Side-chain replacements in a nanobody directed at the ATP synthase epsilon chain

The site on the ATP synthase epsilon chain poses a mixed chemical problem. Its strands expose aliphatic and aromatic side chains, while acidic and basic residues lie along its edges and in the adjoining loops. A binder has to cover the nonpolar surface without stripping water from charges that it cannot pair.

Target sequence: MAELNVEIVSEERSIWSGAASAVSARTVNGEIGILPGHTPMLAVLGDGEVVVRTTDGGTVTAQAHGGFFSVDHDRVVIAATSARLGDAAAA

Starting nanobody (VHH) sequence: QVQLQESGGGLVQPGGSLRLSCAASGYTSGFVQANWVRQAPGEGREWVSGIVAGSGGKYYADSVKGRFTIARDNVKNTLYLLMDSLKSDDTAVYYCARLNRNLPPSPLLLYWGQGTQVTVSS

Predicted starting complex, target first:
């Protein structure tokens, strides 16, 4: 119930998807954190990492450049022209 | 695959109006979300407006609220941005970006158009 549904996508493929308790990202206007229940928004991604705290207690980090993210009714979409997963050794 | 083609840009005076179009072709039945994003010379990309398929919600950056209107024609698969009361700060290349679920195995992908130039100057 209190979770986000996250999709990280690029022009070529889906990079990662899953359930999360929180997402943080850097936008061109600063860093933002998204929790379940967040009001709808869209923003342009800036330079930096996207960090997803998964509902099973893990963390997913993605490097994304160029693009945007959105949240609407607990669906988070992070869409970048280039993106790759970071090191997910704990997963 | 989805191809996007923007049109409708041009040179206008302050206070003027333009309508931008973004025609989508290819596998268009998988529409999820579309956005207008702009980039001024020497600056990063700035999100302008977006529309989502599910809720049908329309969203605007604070800098354009009350002046710009996003709309989508589902039959023609064309996204519009109606720009009124244009200001010099609106000068930029405007890109349309679309999230679309394609035929398996490629469920959701991001597509960009090539951009259309909008110039607001006297």
């Amino acid at each position: 119930m209190a979770e986000l549904n996250v999709e990280i996508v690029s022009e070529e493929r889906s990079i990662w998807s899953g359930a999360a308790s929180a997402v943080s990202a850097r936008t061109v206007n600063g860093e933002i954190g998204i929790l379940p229940g967040h009001t709808p928004m869209l923003a342009v991604l800036g330079d930096g990492e996207v960090v997803v705290r998964t509902t099973d207690g893990g963390t997913v980090t993605a490097q994304a450049h160029g693009g945007f993210f959105s949240v609407d009714h607990d669906r988070v979409v992070i869409a970048a022209t280039s993106a790759r997963l970071g090191d997910a050794a704990a997963a | 695959q989805v191809q996007l083609q923007e049109s409708g840009g041009g040179l206008v005076q302050p206070g003027g109006s333009l309508r931008l179009s973004c025609a989508a072709s290819g596998y268009t039945s998988g529409f999820v979300q579309a956005n207008w994003v702009r980039q001024a010379p020497g600056e990063g990309r700035e999100w302008v407006s977006g529309i989502v398929a599910g809720s049908g919600g329309k969203y605007y950056a604070d800098s354009v609220k009350g002046r710009f209107t996003i709309a989508r024609d589902n039959v023609k698969n064309t996204l519009y941005l109606l720009m009124d009361s244009l200001k010099s700060d609106d000068t930029a290349v405007y890109y349309c970006a679309r999230l679309n679920r394609n035929l398996p195995p490629s469920p959701l992908l991001l597509y960009w158009g090539q951009g259309t130039q909008v110039t607001v100057s006297s």

Structures and outcomes alike are computed rather than measured, and reflect how a prediction rates each mutant's interface. Numbering is sequential along each chain and follows no antibody scheme. Every replacement is in the binder, and each mutant is built on and compared with the baseline, the best design so far.

The first mutant combines N35A in CDR1 with R101E in CDR3. N35 rests against target F68, while R101 forms a salt bridge with target E7 and lies near target R75. With this pair, the binder is predicted to end up binding worse, and the starting design remains the baseline. The mutant has no reliable bound model. Reduced cover of F68 or a new acid facing E7 could each be responsible.

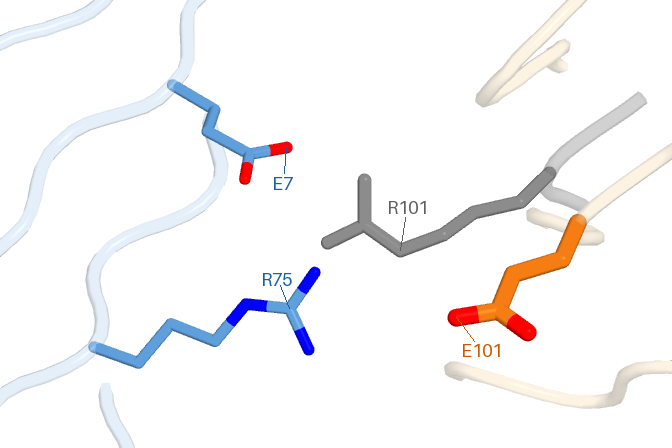
R101E beside target E7 and R75, with the old side chain in gray, the new one in orange and target residues in blue. Here and below, any dashes link polar atoms that lie close in one sampled model; the text goes by what most predictions agree on, which may be fewer bonds.

S55R in CDR2 comes with L110M in CDR3. S55 hydrogen-bonds to target D72, and L110 touches target F68 and A79 while its backbone bonds to that of target S10. If both were made, binding would probably be about the same, so the baseline stays. R55 finds no steady partner. M110 lies against target S10, F68, A79 and A80, its backbone bond moves to target E12, and binder W112 loses contact with F68. Both changes appear tolerated, although opposing effects could cancel.

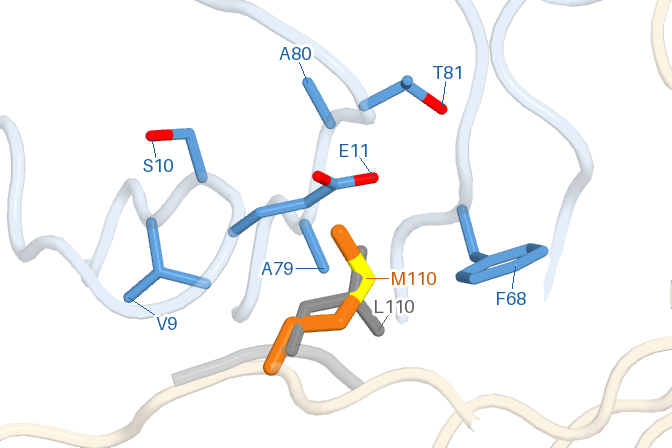
L110M among target S10, F68, A79 and A80.

The next mutant carries V32L and N35G in CDR1, together with R101N. V32 only grazes target R75, N35 touches target F68, and R101 pairs with target E7. In this mutant, the modelled interaction is weakened, and the baseline is unchanged. No dependable pose emerges. Positions 35 and 101 again change together, so their contributions cannot be separated.

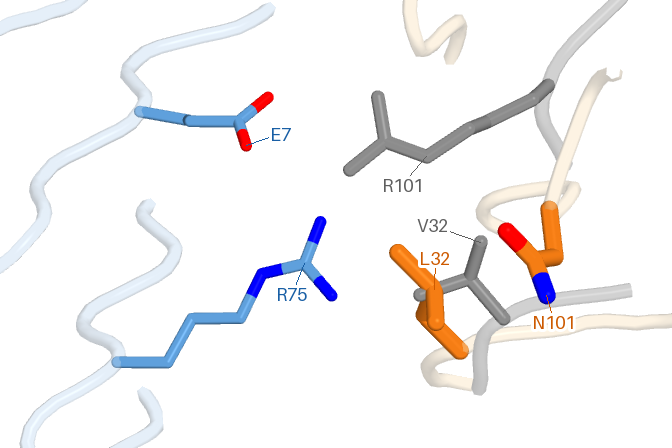
R101N and V32L with target E7 and R75.

L99V shortens a CDR3 side chain that sits against target V77 and A79. If it goes ahead, the baseline is expected to be outperformed as a binder, so V99 is carried forward. Valine only brushes those two residues, but binder S55 now reaches target P40 and binder P107 reaches target S14. The smaller side chain may let the surrounding loops settle closer to the target.

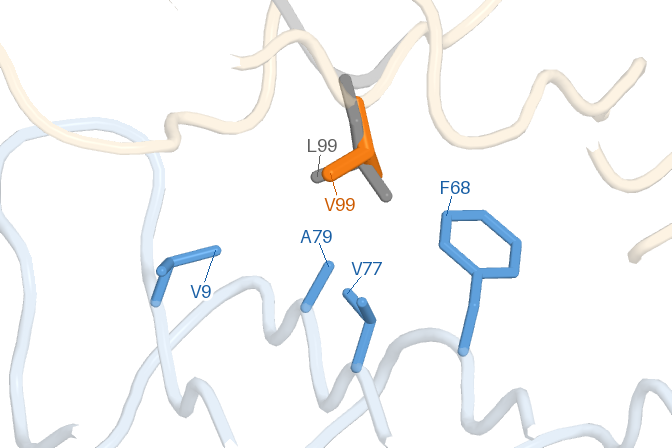
L99V near target V9, F68, V77 and A79.

N35W is next combined with L108Y and L110K in CDR3. N35 touches target F68, and L108 covers target E7, V9 and V77. L110 meets target E11, F68 and A79 and has its backbone bond to target S10. The predicted effect is that binding gets much weaker, and none is kept. The binder cannot be placed with confidence. Crowding by the larger rings and burial of a lysine charge on a nonpolar patch are both plausible causes.

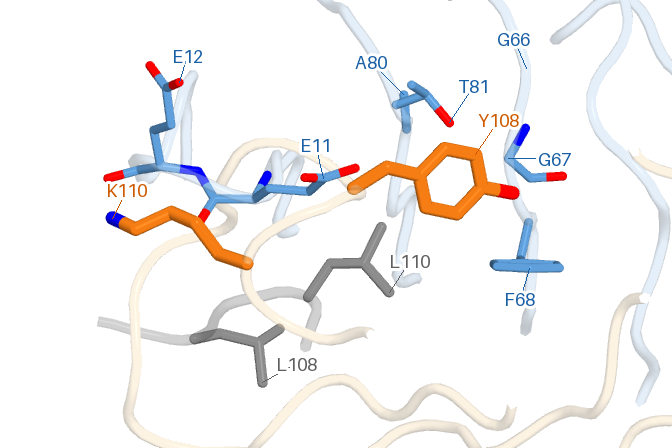
L110K and L108Y, laid onto the earlier design's pose, with target E11, E12, F68 and A80.

Q33Y in CDR1 is paired with Y59I in CDR2. Q33 hydrogen-bonds to target S70, while Y59 bonds to the backbone of target P40 and M41 and leans on M41 and L42. Should both be made, recognition of the target is predicted to deteriorate, so the baseline holds. Y33 touches target L42, F68, S70 and V77 and bonds to the backbone of V77 and A79. However, I59 retains only target L42, and binder S55 leaves P40. The new aromatic contacts apparently fail to repay the lost interactions.

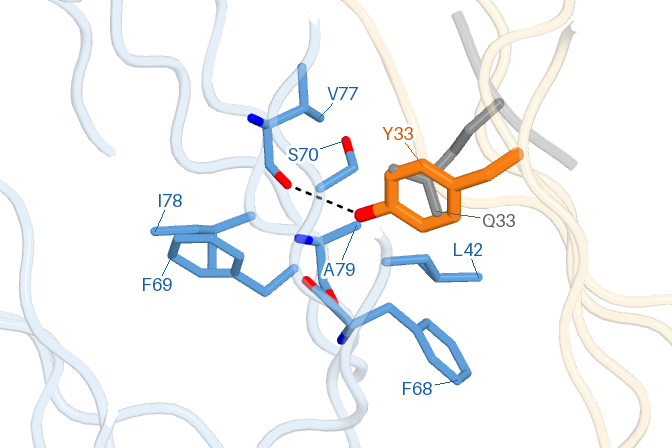
Q33Y among target L42, F68, S70, V77 and A79.

Another mutant joins G54E and K58T in CDR2 to P105L in CDR3. G54 makes marginal contact with target D72, and the other two have no steady partner. With these replacements, the binder is predicted to end up binding far better, and all three enter the baseline. E54 bonds through its backbone to target D72 and lies against target H73, while T58 and L105 make no lasting contact. Binder V32 gains target R75, and binder L108 loses target V9. The contacts point toward position 54, but this mutant does not isolate it.

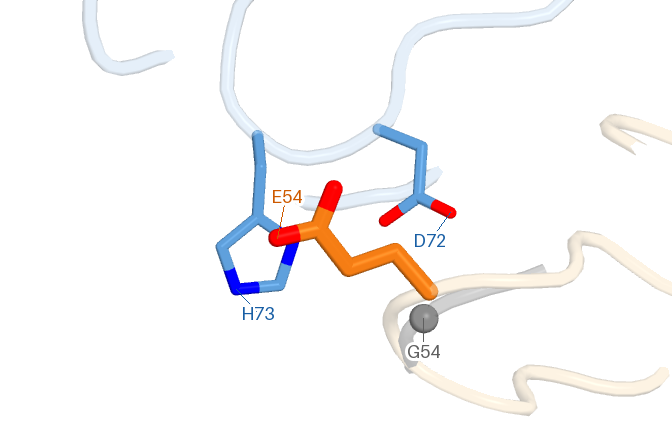
G54E beside target D72 and H73.

S55T is tested with A97T and L110I in CDR3. S55 touches target P40 and bonds to target D72 through both backbone and side chain. A97 abuts target F68, and L110 spans target E11, F68, A79 and A80 while bonding to S10. If these were made, modelled binding would probably be severely compromised, so they are dropped. No trustworthy pose is available. All three new residues branch next to the backbone, which may be hard to accommodate in close packing.

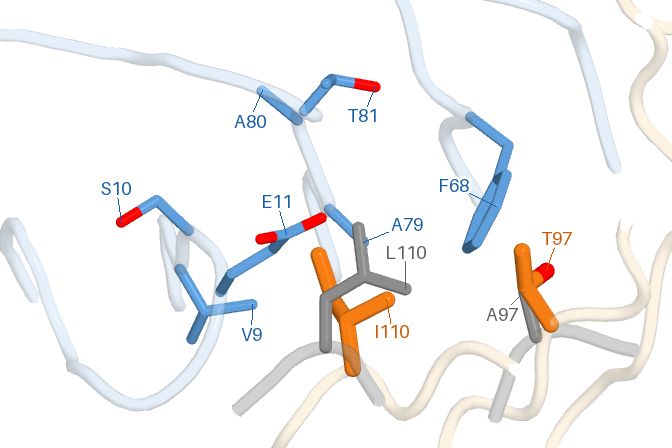
L110I and A97T with target S10, E11, F68, A79 and A80.

V52L lengthens a CDR2 side chain that touches target L42 and D72. In this mutant, the predicted interaction is roughly preserved, and the baseline keeps valine. Leucine adds contact with target M41, but binder V32 loses target V77 and binder E54 comes near the like charge of D72. These changes may offset one another.

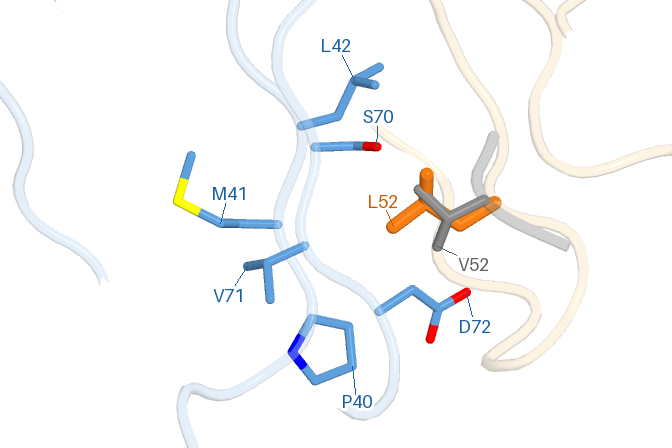
V52L near target P40, M41, L42 and D72.

S55D replaces the serine that touches target P40 and hydrogen-bonds to target D72. If it goes ahead, the baseline is expected to be by far the better binder, so serine stays. D55 keeps the P40 contact and the backbone bond, but trades the side-chain bond for a negative charge beside D72. Binder Y59 also loses its bond to P40, and binder V32 leaves target R75. Since arginine here gives up the bond without evident cost, albeit alongside L110M, repulsion is the likelier explanation.

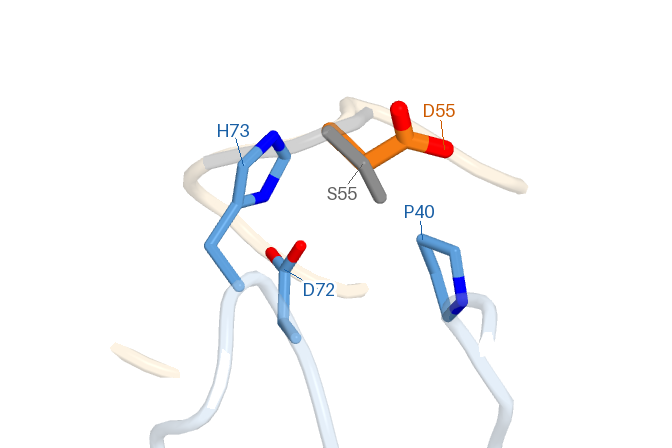
S55D beside target P40, D72 and H73.

Q33V and N35A are combined with G50M in CDR2. Q33 bonds to target S70, N35 touches target F68, and G50 scarcely reaches target L42. The expected effect is that binding gets much weaker, leaving the baseline in place. V33 now meets F68 and M50 meets L42, but the S70 bond disappears and A35 has no steady contact. Binder V32, V37 and V52 lose target V77, F68 and L42, respectively. Disturbed central packing seems to outweigh the gains, which include a salt bridge from binder E54 to target R75.

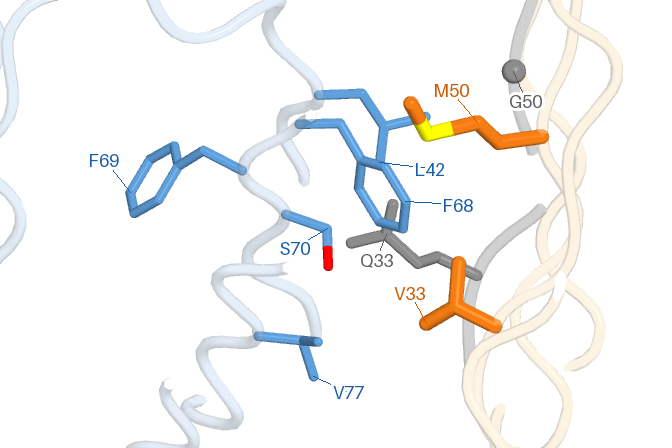
Q33V and G50M with target L42, F68, S70 and V77.

E54S comes with L103R in CDR3. E54 rests on target H73 and bonds through its backbone to target D72, whereas L103 has no regular partner. Should both be made, recognition is predicted to deteriorate sharply, and neither is retained. S54 adds a side-chain bond to D72 but gives up H73, and binder V32 loses target R75. This suggests that packing against H73 matters, although R103 could act indirectly despite making no steady contact.

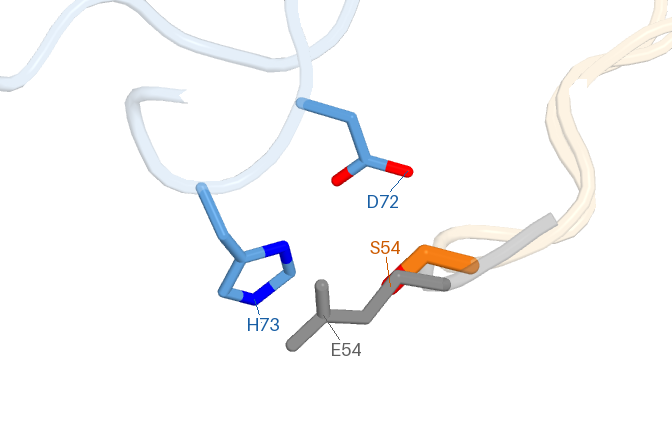
E54S beside target D72 and H73.

N35W returns, this time with A97E and L109M in CDR3. N35 and A97 both touch target F68, and L109 lies along target R13. With this set, the binder is predicted to end up binding far worse, and the baseline stands. The bound arrangement is too uncertain to read. A bulky ring and a carboxylate may both fit poorly beside F68, and the methionine's part is unknown.

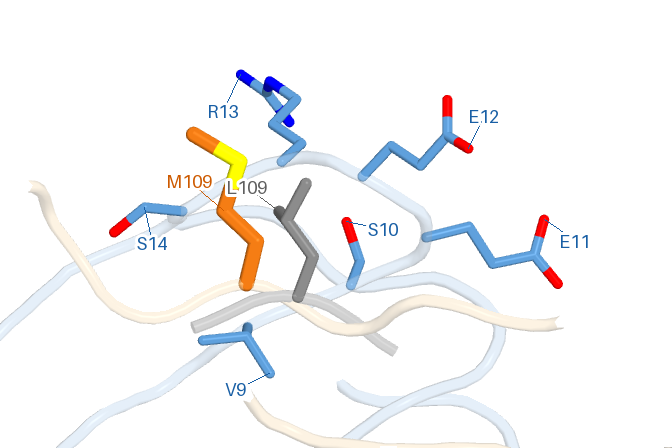
L109M beside the target segment from V9 to S14.

V52L is next joined by N100F and L110A in CDR3. V52 touches target L42 and D72, N100 has no stable contact, and L110 covers target E11, F68, A79 and A80. If these were made, modelled binding would probably be compromised, so none is adopted. L52 adds target P40 and M41, and F100 finds no partner. A110 keeps the backbone bond to target S10 but loses all of leucine's packing. Because V52L alone is about neutral, that loss is a likely cause, though N100F may contribute.

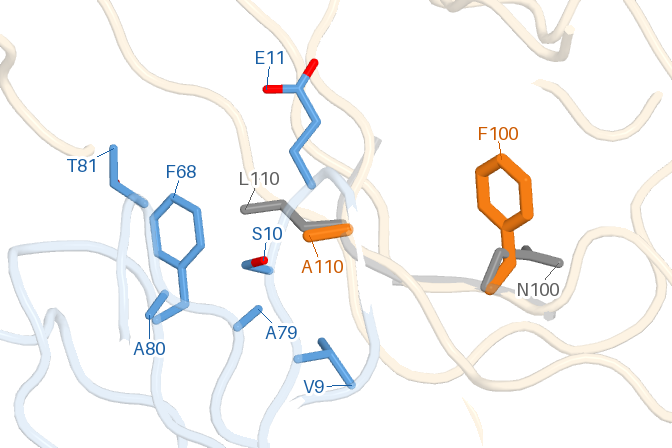
L110A and N100F with target S10, E11, F68, A79 and A80.

Q33A removes the amide that hydrogen-bonds to target S70. In this mutant, the computed interaction is weakened, and glutamine stays. Alanine hardly reaches S70. Binder N35 gains target L42, binder V32 loses target V77, and binder E54 approaches target D72. As a single replacement, this supports a useful role for glutamine's reach and hydrogen bond, consistent with the tyrosine and valine mutants.

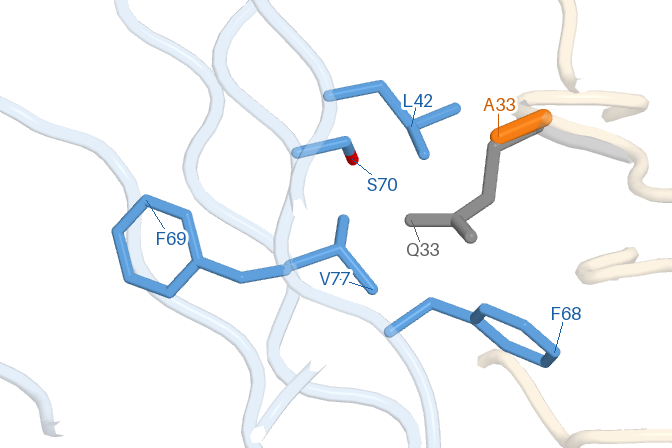
Q33A near target L42, F68, S70 and V77.

F31L in CDR1 is paired with V52L. F31 has no steady target contact, and V52 touches target L42 and D72. If the pair goes ahead, the baseline is expected to be outperformed, so both are kept. L52 extends to target P40 and M41, and binder Q33 gains L42. Binder V32, W47 and P107 lose target R75, L42 and S14, respectively, and binder E54 nears D72. Since V52L alone changes little, F31L appears to contribute, by itself or in combination. L31 makes no steady contact, so the contacts do not explain how.

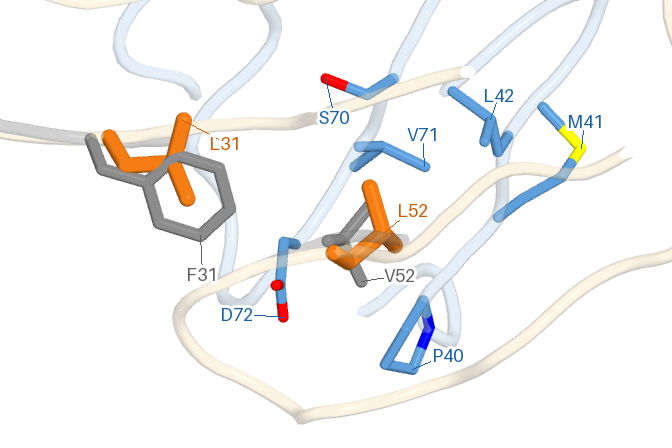
V52L and F31L with target P40, M41, L42 and D72.

The best design overall carries F31L, V52L, G54E, K58T, L99V and P105L. It is predicted to bind far better than the starting nanobody, and its interface is modelled with confidence.

Final sequence: QVQLQESGGGLVQPGGSLRLSCAASGYTSGLVQANWVRQAPGEGREWVSGILAESGGTYYADSVKGRFTIARDNVKNTLYLLMDSLKSDDTAVYYCARVNRNLPLSPLLLYWGQGTQVTVSS

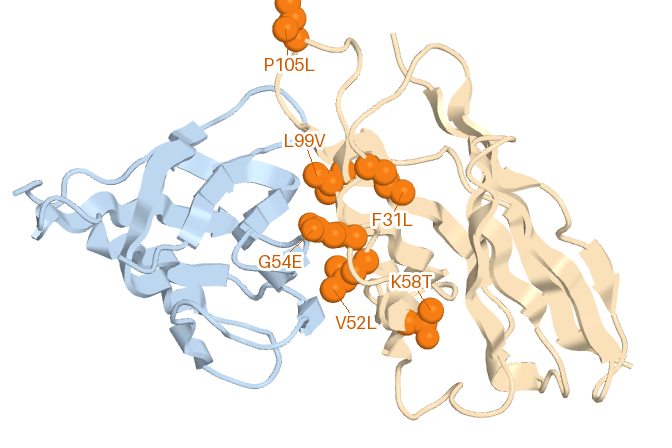
The whole final complex, with the target in pale blue, the binder in pale orange and side chains that differ from the start as orange spheres.

The predictions favor a close, uncharged fit around target F68, supplied by binder N35, V37, W47, A97, L110 and W112. Binder position 110 suits a long nonpolar side chain, leucine or perhaps methionine, with its backbone bonded to the target loop, while L108 and L109 cover target E7, V77, E12 and R13. Valine is preferred to leucine at binder position 99, and glutamine at 33 supplies the bond to target S70. In CDR2, the favored set is L52 (in the company of L31) and Y59 over target P40 to L42, E54 against target H73, and a small hydrogen-bonding serine at 55 beside target D72.

The clearest things to avoid are aspartate at binder position 55 and truncation of Q33, although an acid at neighboring position 54 is accommodated. Evidence from combined replacements also argues against changing binder N35 or R101, enlarging A97, or making position 110 small, charged or branched near the backbone. Added contacts alone do not reliably improve predicted binding when the existing packing and hydrogen bonds are given up to make them.